# Recognition of a bacterial DUF559 domain by an antibody Fv

The target is a bacterial DUF559 domain-containing protein, of which the sequence here may represent a single domain. Its binding site combines a short β-strand with neighboring helices and loops, presenting exposed backbone, aromatic and aliphatic side chains, and several acidic groups.

Target sequence: MIEGELAYPDLSWPELRVGLEYNGEIHLLDRRTYGTEMNRIRTFQDHGWDLNILVLDDLEDPALRWKWIQWLAEKLNRRSQRAG

Starting Fv: VH: DVQLQESGPSLVKPSQTLSLTCSVTGDSITSGYWSWIRKFPGNRLEYMGYVDYNGDTLYNPSLKSRISITRDTSKNQYYLDLNSVTTEDTATYYCANLRRDYWGQGTLVTVSA VL: DIVLTQSPATLSVTPGNSVSLSCRASQSVAFYLHWYQQKSHESPRLLIKYASILASGIPSRFSGSGSGTDFTLSINSVETEDFGMYFCQQSFFALKTFGGGTKLEIK

Computed backbone of the complex, before any changes:
């Protein structure tokens, strides 16, 4: 069953098909939902979404934090220019 | 000053269970993800699975019916059990925490009659 | 499962020359692609994390680029200690996977 239509990413810009998954330790640690979450991510990617995973501990690393900011800015700017 | 050290037998007979221990010093296994990875002859790496800080596991589907990863937080150790081994399981086995860039030295396990 | 395909399988190079190694993912892994070096009888050594961040203690002749599905490790002016195996590894999905490796050898 495709769940992507009803379960948007944790933070998203649907008109631009850009999203961020808020992936705290609890979300990644629920083994019972692993296959469902992997399929959900794959479904969004198959429908043209640019997705990334936000791990809060990664924000403590300045180099990784900057790379996150650049990734998000590039995806939003590219899709905004295309969508108008 | 974080060290991961694999220990266990270097030779296992076919159909037996391969059992390894990873001893962790300098960091606690109650935080993060603790993995087993193996390198086959021919230099192919295979991610086998992890046990996390809650004791939950994720296994490579190719091994799911045969693999078990467990831990003992009081000893700060985690373990690999691989059942029903064959000669194709001959490999160097590593314990690792990939996100923190921790690797053990690796231990060669040969499966031979 | 995410398949990482590395090319070429073997790369022969004269020390002093520069090389590039390719890793292609079967599905987007965003920038969650890491590069390791492994020499005979040693554990993997992290070179590049998150596509382009140089790992601690790694010489600046190593660099990484790419995003999504296509990634490149570059070694500028290869030195003799650089010969060995190189692997890419993705961490976008919970089940980690490694590429098949590229052997860098002396020409």
């Amino acid at each position: 069953m495709i769940e992507g239509e009803l379960a948007y990413p944790d933070l998203s810009w649907p008109e631009l098909r850009v999203g961020l998954e808020y992936n705290g330790e609890i979300h990644l640690l629920d083994r019972r939902t692993y296959g469902t979450e992997m399929n959900r991510i794959r479904t969004f990617q198959d429908h043209g979404w640019d997705l990334n995973i936000l791990v809060l501990d990664d924000l403590e690393d300045p180099a990784l934090r900057w790379k996150w900011i650049q990734w998000l800015a590039e995806k939003l700017n590219r899709r905004s220019q295309r969508a108008g | 000053d974080v060290q991961l050290q694999e220990s266990g037998p270097s030779l296992v007979k076919p159909s037996q269970t391969l059992s390894l221990t990873c001893s962790v010093t300098g960091d606690s296994i109650t935080s993060g993800y603790w993995s087993w990875i193996r390198k086959f002859p021919g230099n192919r790496l295979e991610y086998m699975g992890y046990v996390d800080y809650n004791g939950d596991t994720l296994y490579n589907p190719s091994l799911k019916s045969r693999i078990s990863i467990t831990r003992d937080t009081s000893k700060n150790q985690y373990y690999l059990d691989l059942n029903s081994v064959t000669t194709e399981d001959t490999a160097t086995y590593y314990c690792a925490n990939l996100r923190r860039d921790y690797w053990g030295q690796g231990t060669l396990v040969t499966v031979s009659a | 499962d995410i398949v990482l395909t590395q090319s070429p399988a073997t790369l022969s190079v004269t020390p002093g020359n520069s090389v590039s190694l390719s890793c292609r993912a079967s599905q987007s892994v965003a920038f969650y692609l890491h590069w390791y070096q492994q020499k005979s009888h040693e554990s993997p050594r992290l070179l590049i994390k998150y596509a382009s961040i140089l790992a601690s203690g790694i010489p600046s002749r190593f660099s990484g680029s790419g995003s999504g599905t296509d990634f490149t490790l570059s070694i500028n002016s290869v030195e003799t200690e650089d010969f060995g195996m190189y692997f890419c590894q993705q961490s976008f999905f919970a089940l980690k996977t490694f590429g098949g490796g590229t052997k860098l050898e002396i020409k």

Residues are numbered sequentially along each chain, not by an antibody numbering scheme. All structures and binding outcomes here come from computational prediction, not measurement.

In the starting model, the light chain supplies most of the interface. Its CDR-L1 lies against target N52, W68 and W71, CDR-L2 against target L64 and K67, and CDR-L3 across target Y34, M38 and I41. The starting Fv is the first lead.

## 1. Heavy-chain Y33N/D52V, light-chain F93I

With these mutations in place, the binder is predicted to underperform the current lead. The variant has no reliable pose. In the lead, heavy-chain Y33 rests on target L29, which heavy-chain D52 only grazes, and light-chain F93 covers target M38 and I41. Removing both rings may sacrifice too much nonpolar contact.

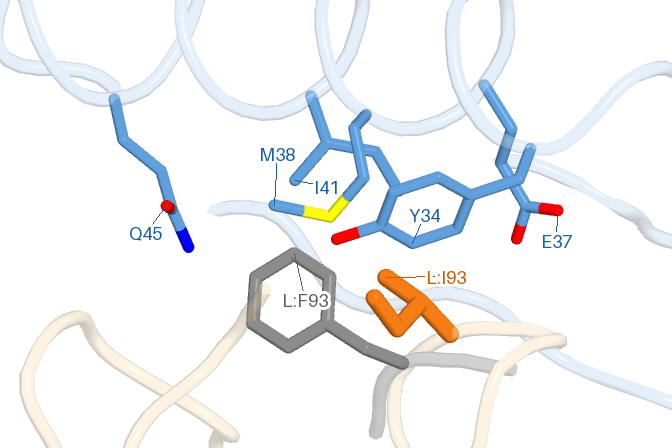
Light-chain F93I near target M38 and I41, with the old side chain gray, the new one orange and target residues blue. Only one of the repeated predictions is pictured each time, with dashes for its possible hydrogen bonds; some don't hold up in repeat predictions, and the text doesn't count them.

## 2. Heavy-chain Y53F, light-chain K49H/Y50W

These mutations probably leave the binder holding the target less tightly, and the model cannot place it with confidence. In the lead, heavy-chain Y53 touches target E25, light-chain framework residue K49 pairs with target D61, and light-chain Y50 lies on target L64 and K67. A mostly neutral histidine would weaken the salt bridge, and tryptophan may crowd the helix.

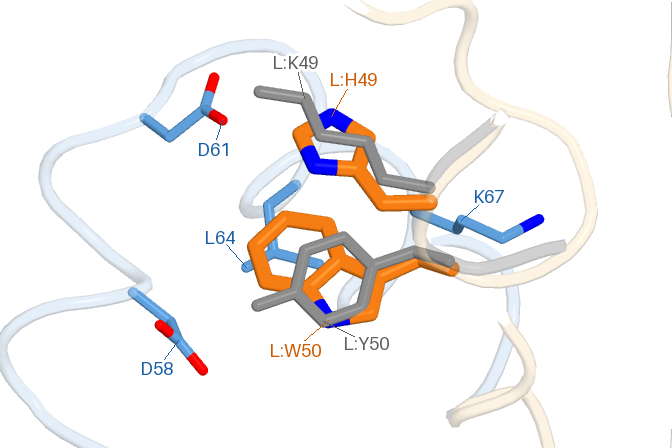
Light-chain K49H/Y50W, overlaid on the lead's pose, near target D61, L64 and K67.

## 3. Light-chain F93R/L95R

Modeling suggests that F93R/L95R loosens binding relative to the current lead. No dependable pose emerges. The original CDR-L3 side chains cover target M38 and I41 (F93) and target Y34 (L95), a largely hydrophobic helix face that is probably a poor place to bury charge.

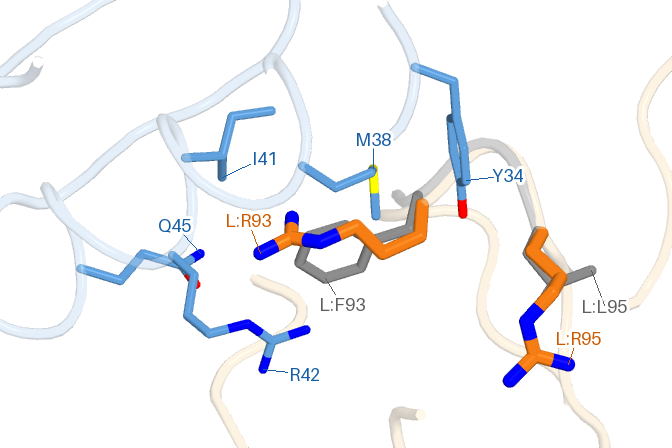
Light-chain F93R/L95R, overlaid on the lead's pose, near target Y34, M38 and I41.

## 4. Heavy-chain Y50F, light-chain Y32K/L95V

Where these mutations are made, predicted affinity climbs sharply, and the variant becomes the current lead. Light-chain K32 gives up tyrosine's hydrogen bonds to target N52 and W68, keeps the bond to the backbone of target I53, and forms a salt bridge with target D58. The pose shifts: heavy-chain R99 leaves D58 for contact with target D57, and light-chain F93 reaches target I53.

Light-chain V95 retains leucine's packing and backbone hydrogen bond with target Y34, while heavy-chain position 50 makes no steady contact in either form. Lysine's ability to serve both a backbone carbonyl and a carboxylate is a plausible source of the gain, though it is not tested alone.

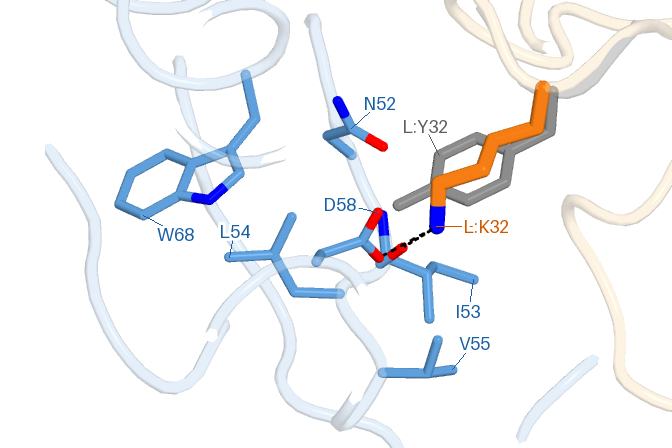
Light-chain Y32K near target N52, I53, D58 and W68.

## 5. Light-chain S28E/Y50F

With S28E/Y50F in place, the binder is predicted to fall far short of the current lead. Light-chain E28 keeps the backbone hydrogen bond to target Q45. Light-chain F50 still touches target L64 and keeps its backbone bond with target K67, but no longer packs against that lysine. These modest changes do not readily explain so large a drop.

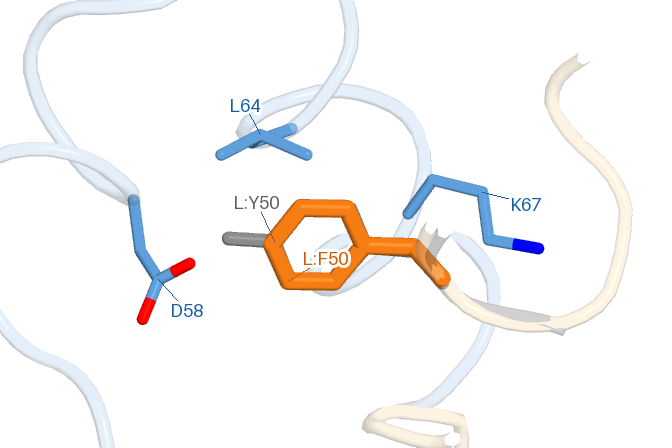
Light-chain Y50F near target D58, L64 and K67.

## 6. Heavy-chain Y33S/F50Y, light-chain K32Y

This combination probably leaves the binder gripping the target much less tightly. Light-chain Y32 hydrogen-bonds to target N52, D58 and the I53 backbone, but cannot reproduce lysine's salt bridge, and heavy-chain R99 returns to D58. The heavy-chain mutations alter only glancing contacts. The result fits a preference for positive charge at light-chain 32, even over additional hydrogen bonding.

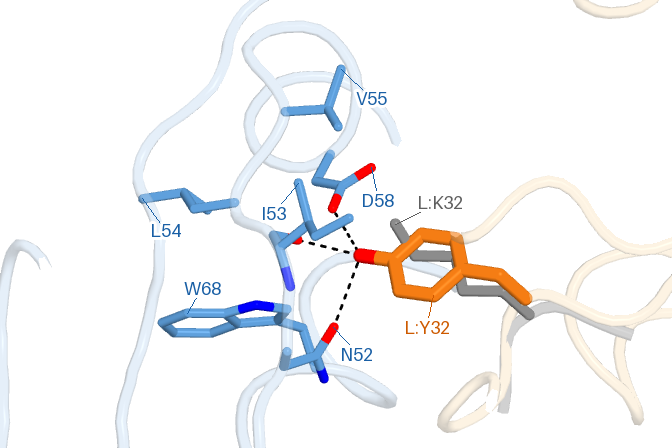
Light-chain K32Y near target N52, I53 and D58.

## 7. Heavy-chain Y59H, light-chain F31R/Y50F

Modeling suggests that these mutations greatly loosen binding compared with the current lead. The pose becomes uncertain. In the lead, light-chain F31 nestles among target N52, K67, W68 and W71, where arginine would trade a well-fitting ring for a charge beside a lysine. Heavy-chain Y59 has no steady contact to lose, but light-chain Y50F may contribute.

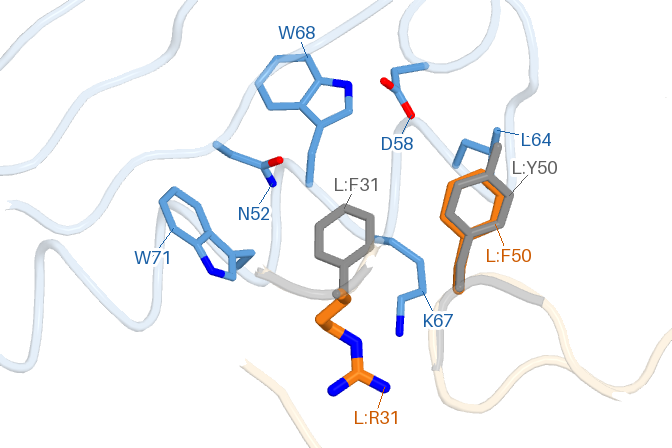
Light-chain F31R/Y50F, overlaid on the lead's pose, near target L64, K67, W68 and W71.

## 8. Light-chain F31Y/L54R/A94P

Where F31Y/L54R/A94P is introduced, computed affinity rises, and this variant takes over as the current lead. Light-chain Y31 keeps phenylalanine's packing and adds hydrogen bonds to target N52 and the W68 backbone, as befits a hydroxyl in an aromatic pocket with polar edges. Light-chain P94 packs against target Y34 and M38, whereas alanine only brushed Y34. Light-chain position 54 remains out of steady contact.

Elsewhere, heavy-chain P61 meets target Y34, heavy-chain R99 pairs with target D61, and light-chain A30 reaches target W71. The gain cannot be assigned to one mutation.

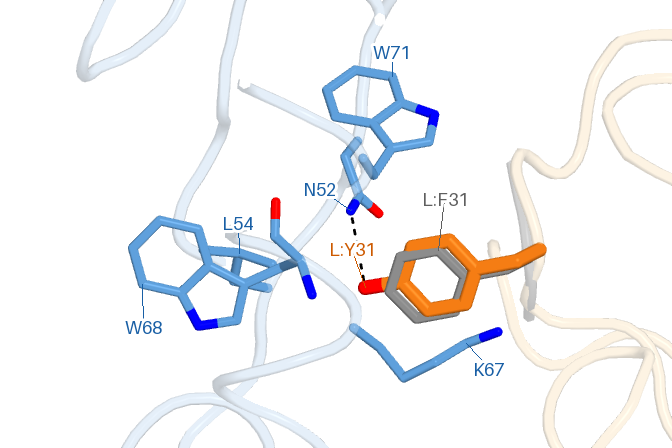
Light-chain F31Y near target N52, K67, W68 and W71.

## 9. Heavy-chain D56K, light-chain S28L

With this pair in place, the binder is predicted to outperform the current lead and replaces it. Heavy-chain K56, in CDR-H2, lies against target L29, where aspartate made no steady contact. Lysine's long aliphatic stem suits a leucine neighbor, and the charge reversal may also help against an acidic target. Light-chain L28 keeps the hydrogen bond to target Q45, which uses its backbone.

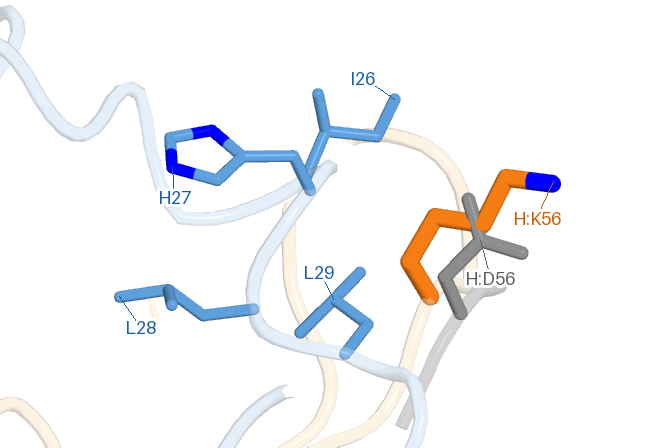
Heavy-chain D56K near target H27, L28 and L29.

## 10. Light-chain L28S/K32H/F92M

These mutations probably leave the binder attached less tightly. Light-chain H32 hydrogen-bonds to target N52 but loses both the I53 backbone bond and the D58 salt bridge. Light-chain M92 keeps contact with target N52 and I53 while giving up I41 and L51, and light-chain S28 preserves the bond to target Q45. Weaker anchoring along the target strand is a likely cause.

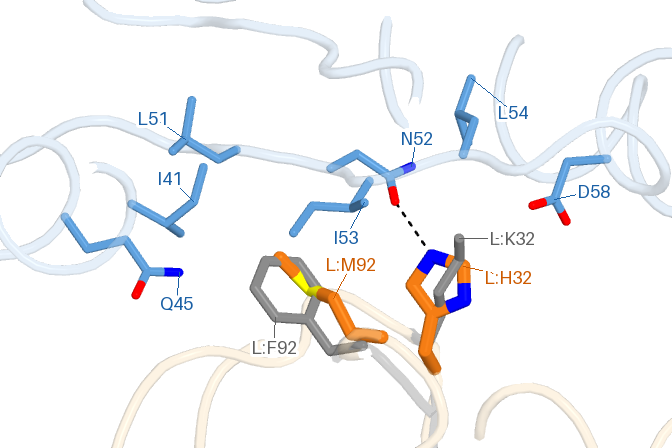
Light-chain K32H/F92M near target I41, L51, N52, I53 and D58.

## 11. Light-chain L28F/S52H/F93T

Modeling suggests that L28F/S52H/F93T loosens binding severely against the current lead. No convincing pose is found. Threonine is small and polar for the patch of target M38, I41 and I53 that light-chain F93 covers. Added bulk at light-chain 28, beside target Q45, or at light-chain 52, which only skims target K67, could also interfere.

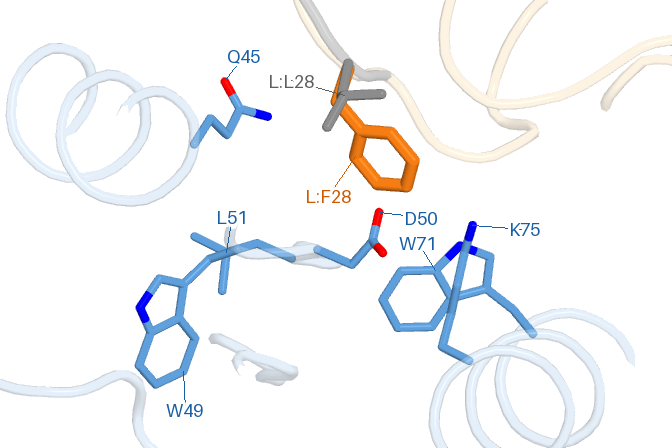
Light-chain L28F, overlaid on the lead's pose, near target Q45, D50 and W71.

## 12. Heavy-chain Y33H, light-chain L28Y/F93W

Where these mutations are made, predicted affinity drops steeply. Heavy-chain H33 still touches target E25 but loses the hydrogen bond that tyrosine makes there in the lead. Light-chain Y28 exchanges the backbone bond to target Q45 for a bond to target W71, and light-chain W93 contacts Q45 instead of target I53. Light-chain Q27 and A30 also lose their contacts with Q45 and W71, respectively, suggesting that the larger rings displace CDR-L1.

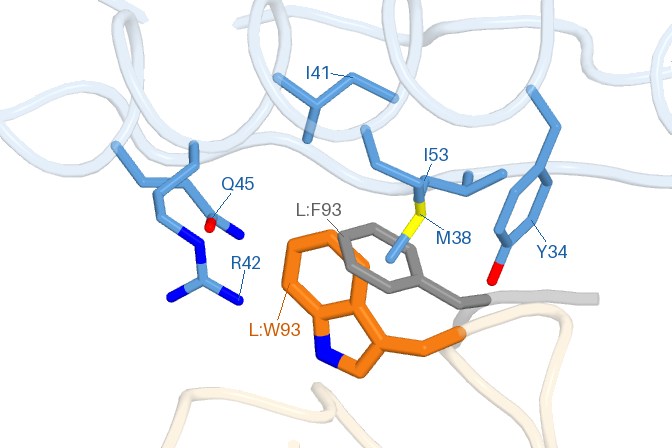
Light-chain F93W near target M38, I41, Q45 and I53.

## 13. Heavy-chain Y53L, light-chain Y31G/F93W

With these mutations in place, the binder is predicted to underperform the current lead by a wide margin. Its placement is unreliable. Glycine at light-chain 31 would empty the pocket beside target W68 and W71, and tryptophan at light-chain 93 may again fit poorly. Heavy-chain Y53, only in marginal contact with target L56, seems less likely to be responsible.

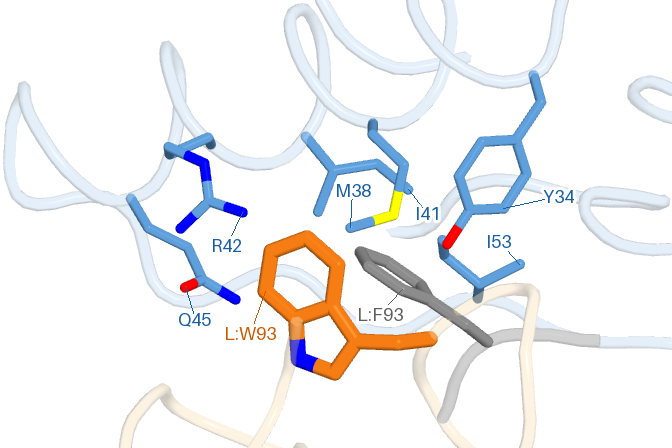
Light-chain F93W near target Y34, M38, I41 and I53.

## 14. Light-chain Y31F/K32N/V95L

These mutations probably leave the binder holding the target far less tightly. Light-chain F31 stays against the target's tryptophans but lacks tyrosine's hydrogen bonds. Light-chain N32 bonds to target N52 in place of the I53 backbone and D58, while light-chain L95 preserves the contacts with target Y34. Heavy-chain R99 also abandons target D57 and D61 for D58. Disruption of this polar network plausibly explains the loss.

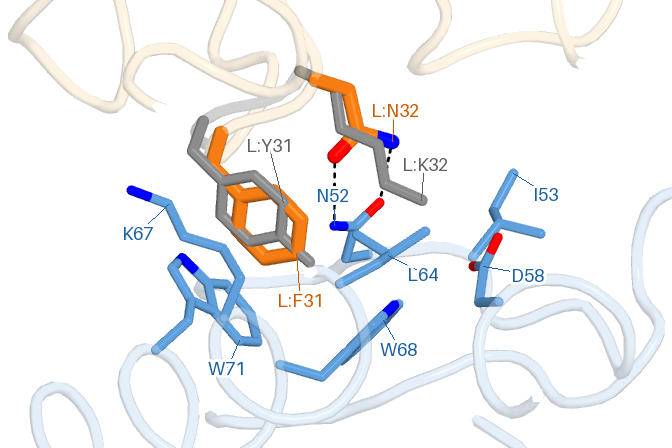
Light-chain Y31F/K32N near target N52, I53, D58 and W68.

## 15. Heavy-chain F50W, light-chain Y31F/Y50F

The modeled complex suggests that these mutations loosen binding relative to the current lead. Heavy-chain W50 loses the contact with target L29 that phenylalanine has by now acquired. Light-chain F31 keeps its packing but forfeits the bonds to target N52 and the W68 backbone, and light-chain F50 makes the same contacts as tyrosine. The result again fits a useful role for the light-chain Y31 hydroxyl.

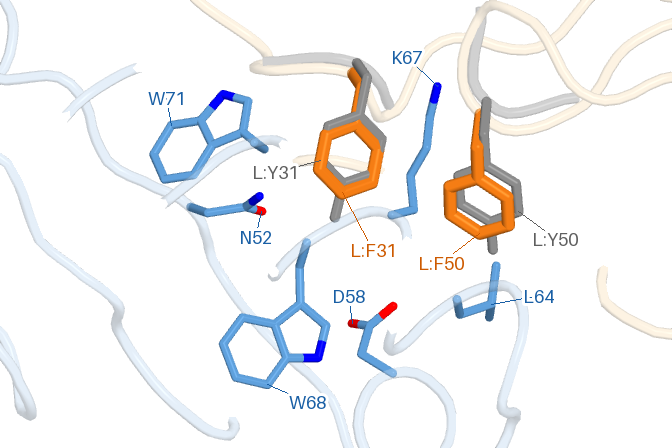
Light-chain Y31F/Y50F near target N52, L64, K67 and W68.

## 16. Heavy-chain R99L, light-chain Y31E/V95S

Where these mutations are made, computed affinity falls heavily, and no trustworthy pose remains. Leucine cannot form the salt bridges that heavy-chain R99, in CDR-H3, makes with target D57 and D61. Glutamate at light-chain 31 brings charge to an aromatic pocket, and serine at light-chain 95 offers target Y34 little nonpolar surface. Any of these could contribute.

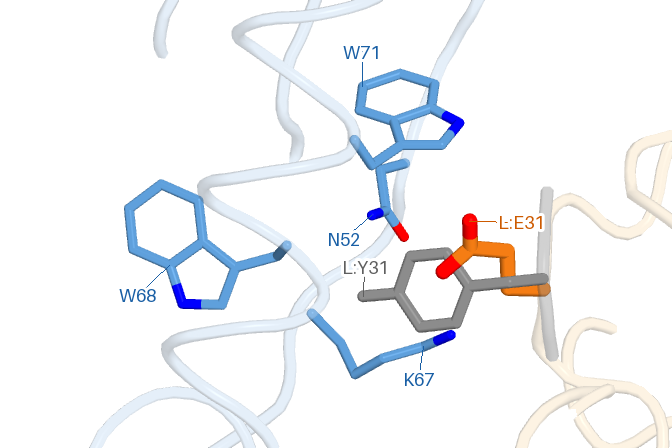
Light-chain Y31E, overlaid on the lead's pose, near target N52, K67, W68 and W71.

## 17. Heavy-chain F50L/Y53L, light-chain P94M

With these mutations in place, the binder is predicted to roughly match the current lead, which is retained. Heavy-chain L50 and L53 make no steady contact. Light-chain M94 keeps proline's contact with target L28 but loses target Y34 and M38, and heavy-chain R99 releases target D61. These contacts appear dispensable, unless their loss is offset in some unseen way.

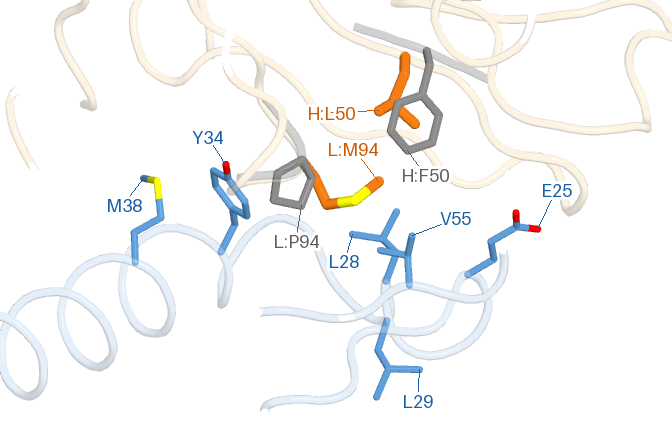
Heavy-chain F50L and light-chain P94M near target L28, L29, Y34 and M38.

## The final design and what the target favors

The best design is variant 9, with a confidently modeled interface and far stronger predicted binding than the starting Fv. It carries heavy-chain Y50F/D56K and light-chain S28L/F31Y/Y32K/L54R/A94P/L95V.

Final Fv: VH: DVQLQESGPSLVKPSQTLSLTCSVTGDSITSGYWSWIRKFPGNRLEYMGFVDYNGKTLYNPSLKSRISITRDTSKNQYYLDLNSVTTEDTATYYCANLRRDYWGQGTLVTVSA VL: DIVLTQSPATLSVTPGNSVSLSCRASQLVAYKLHWYQQKSHESPRLLIKYASIRASGIPSRFSGSGSGTDFTLSINSVETEDFGMYFCQQSFFPVKTFGGGTKLEIK

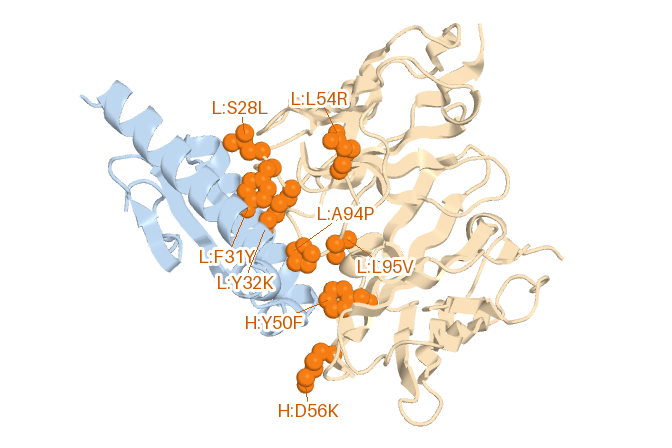
The final complex, with the target pale blue, the binder pale orange and side chains that differ from the start as orange spheres.

The predictions favor an interface centered on CDR-L1 and CDR-L3, although every variant combines mutations, so individual preferences remain inferences. Light-chain 31 is best served by tyrosine, whose ring packs against target K67, W68 and W71 while its hydroxyl finds polar partners. Light-chain 32 favors lysine, linking the target I53 backbone to D58. Phenylalanines at light-chain 92 and 93 cover the hydrophobic surface formed by target M38, I41, L51 and I53, and valine at light-chain 95 suits target Y34.

Around this core, the favored designs keep heavy-chain R99 near the target's aspartates, heavy-chain K56 on target L29, and tyrosines at heavy-chain 33 and light-chain 50. Heavy-chain 50 and 53 and light-chain 94 appear more tolerant. The models argue against charged or tiny residues at light-chain 31, neutral replacements for light-chain K32, large rings at light-chain 28, and smaller, charged or bulkier substitutes for light-chain F93.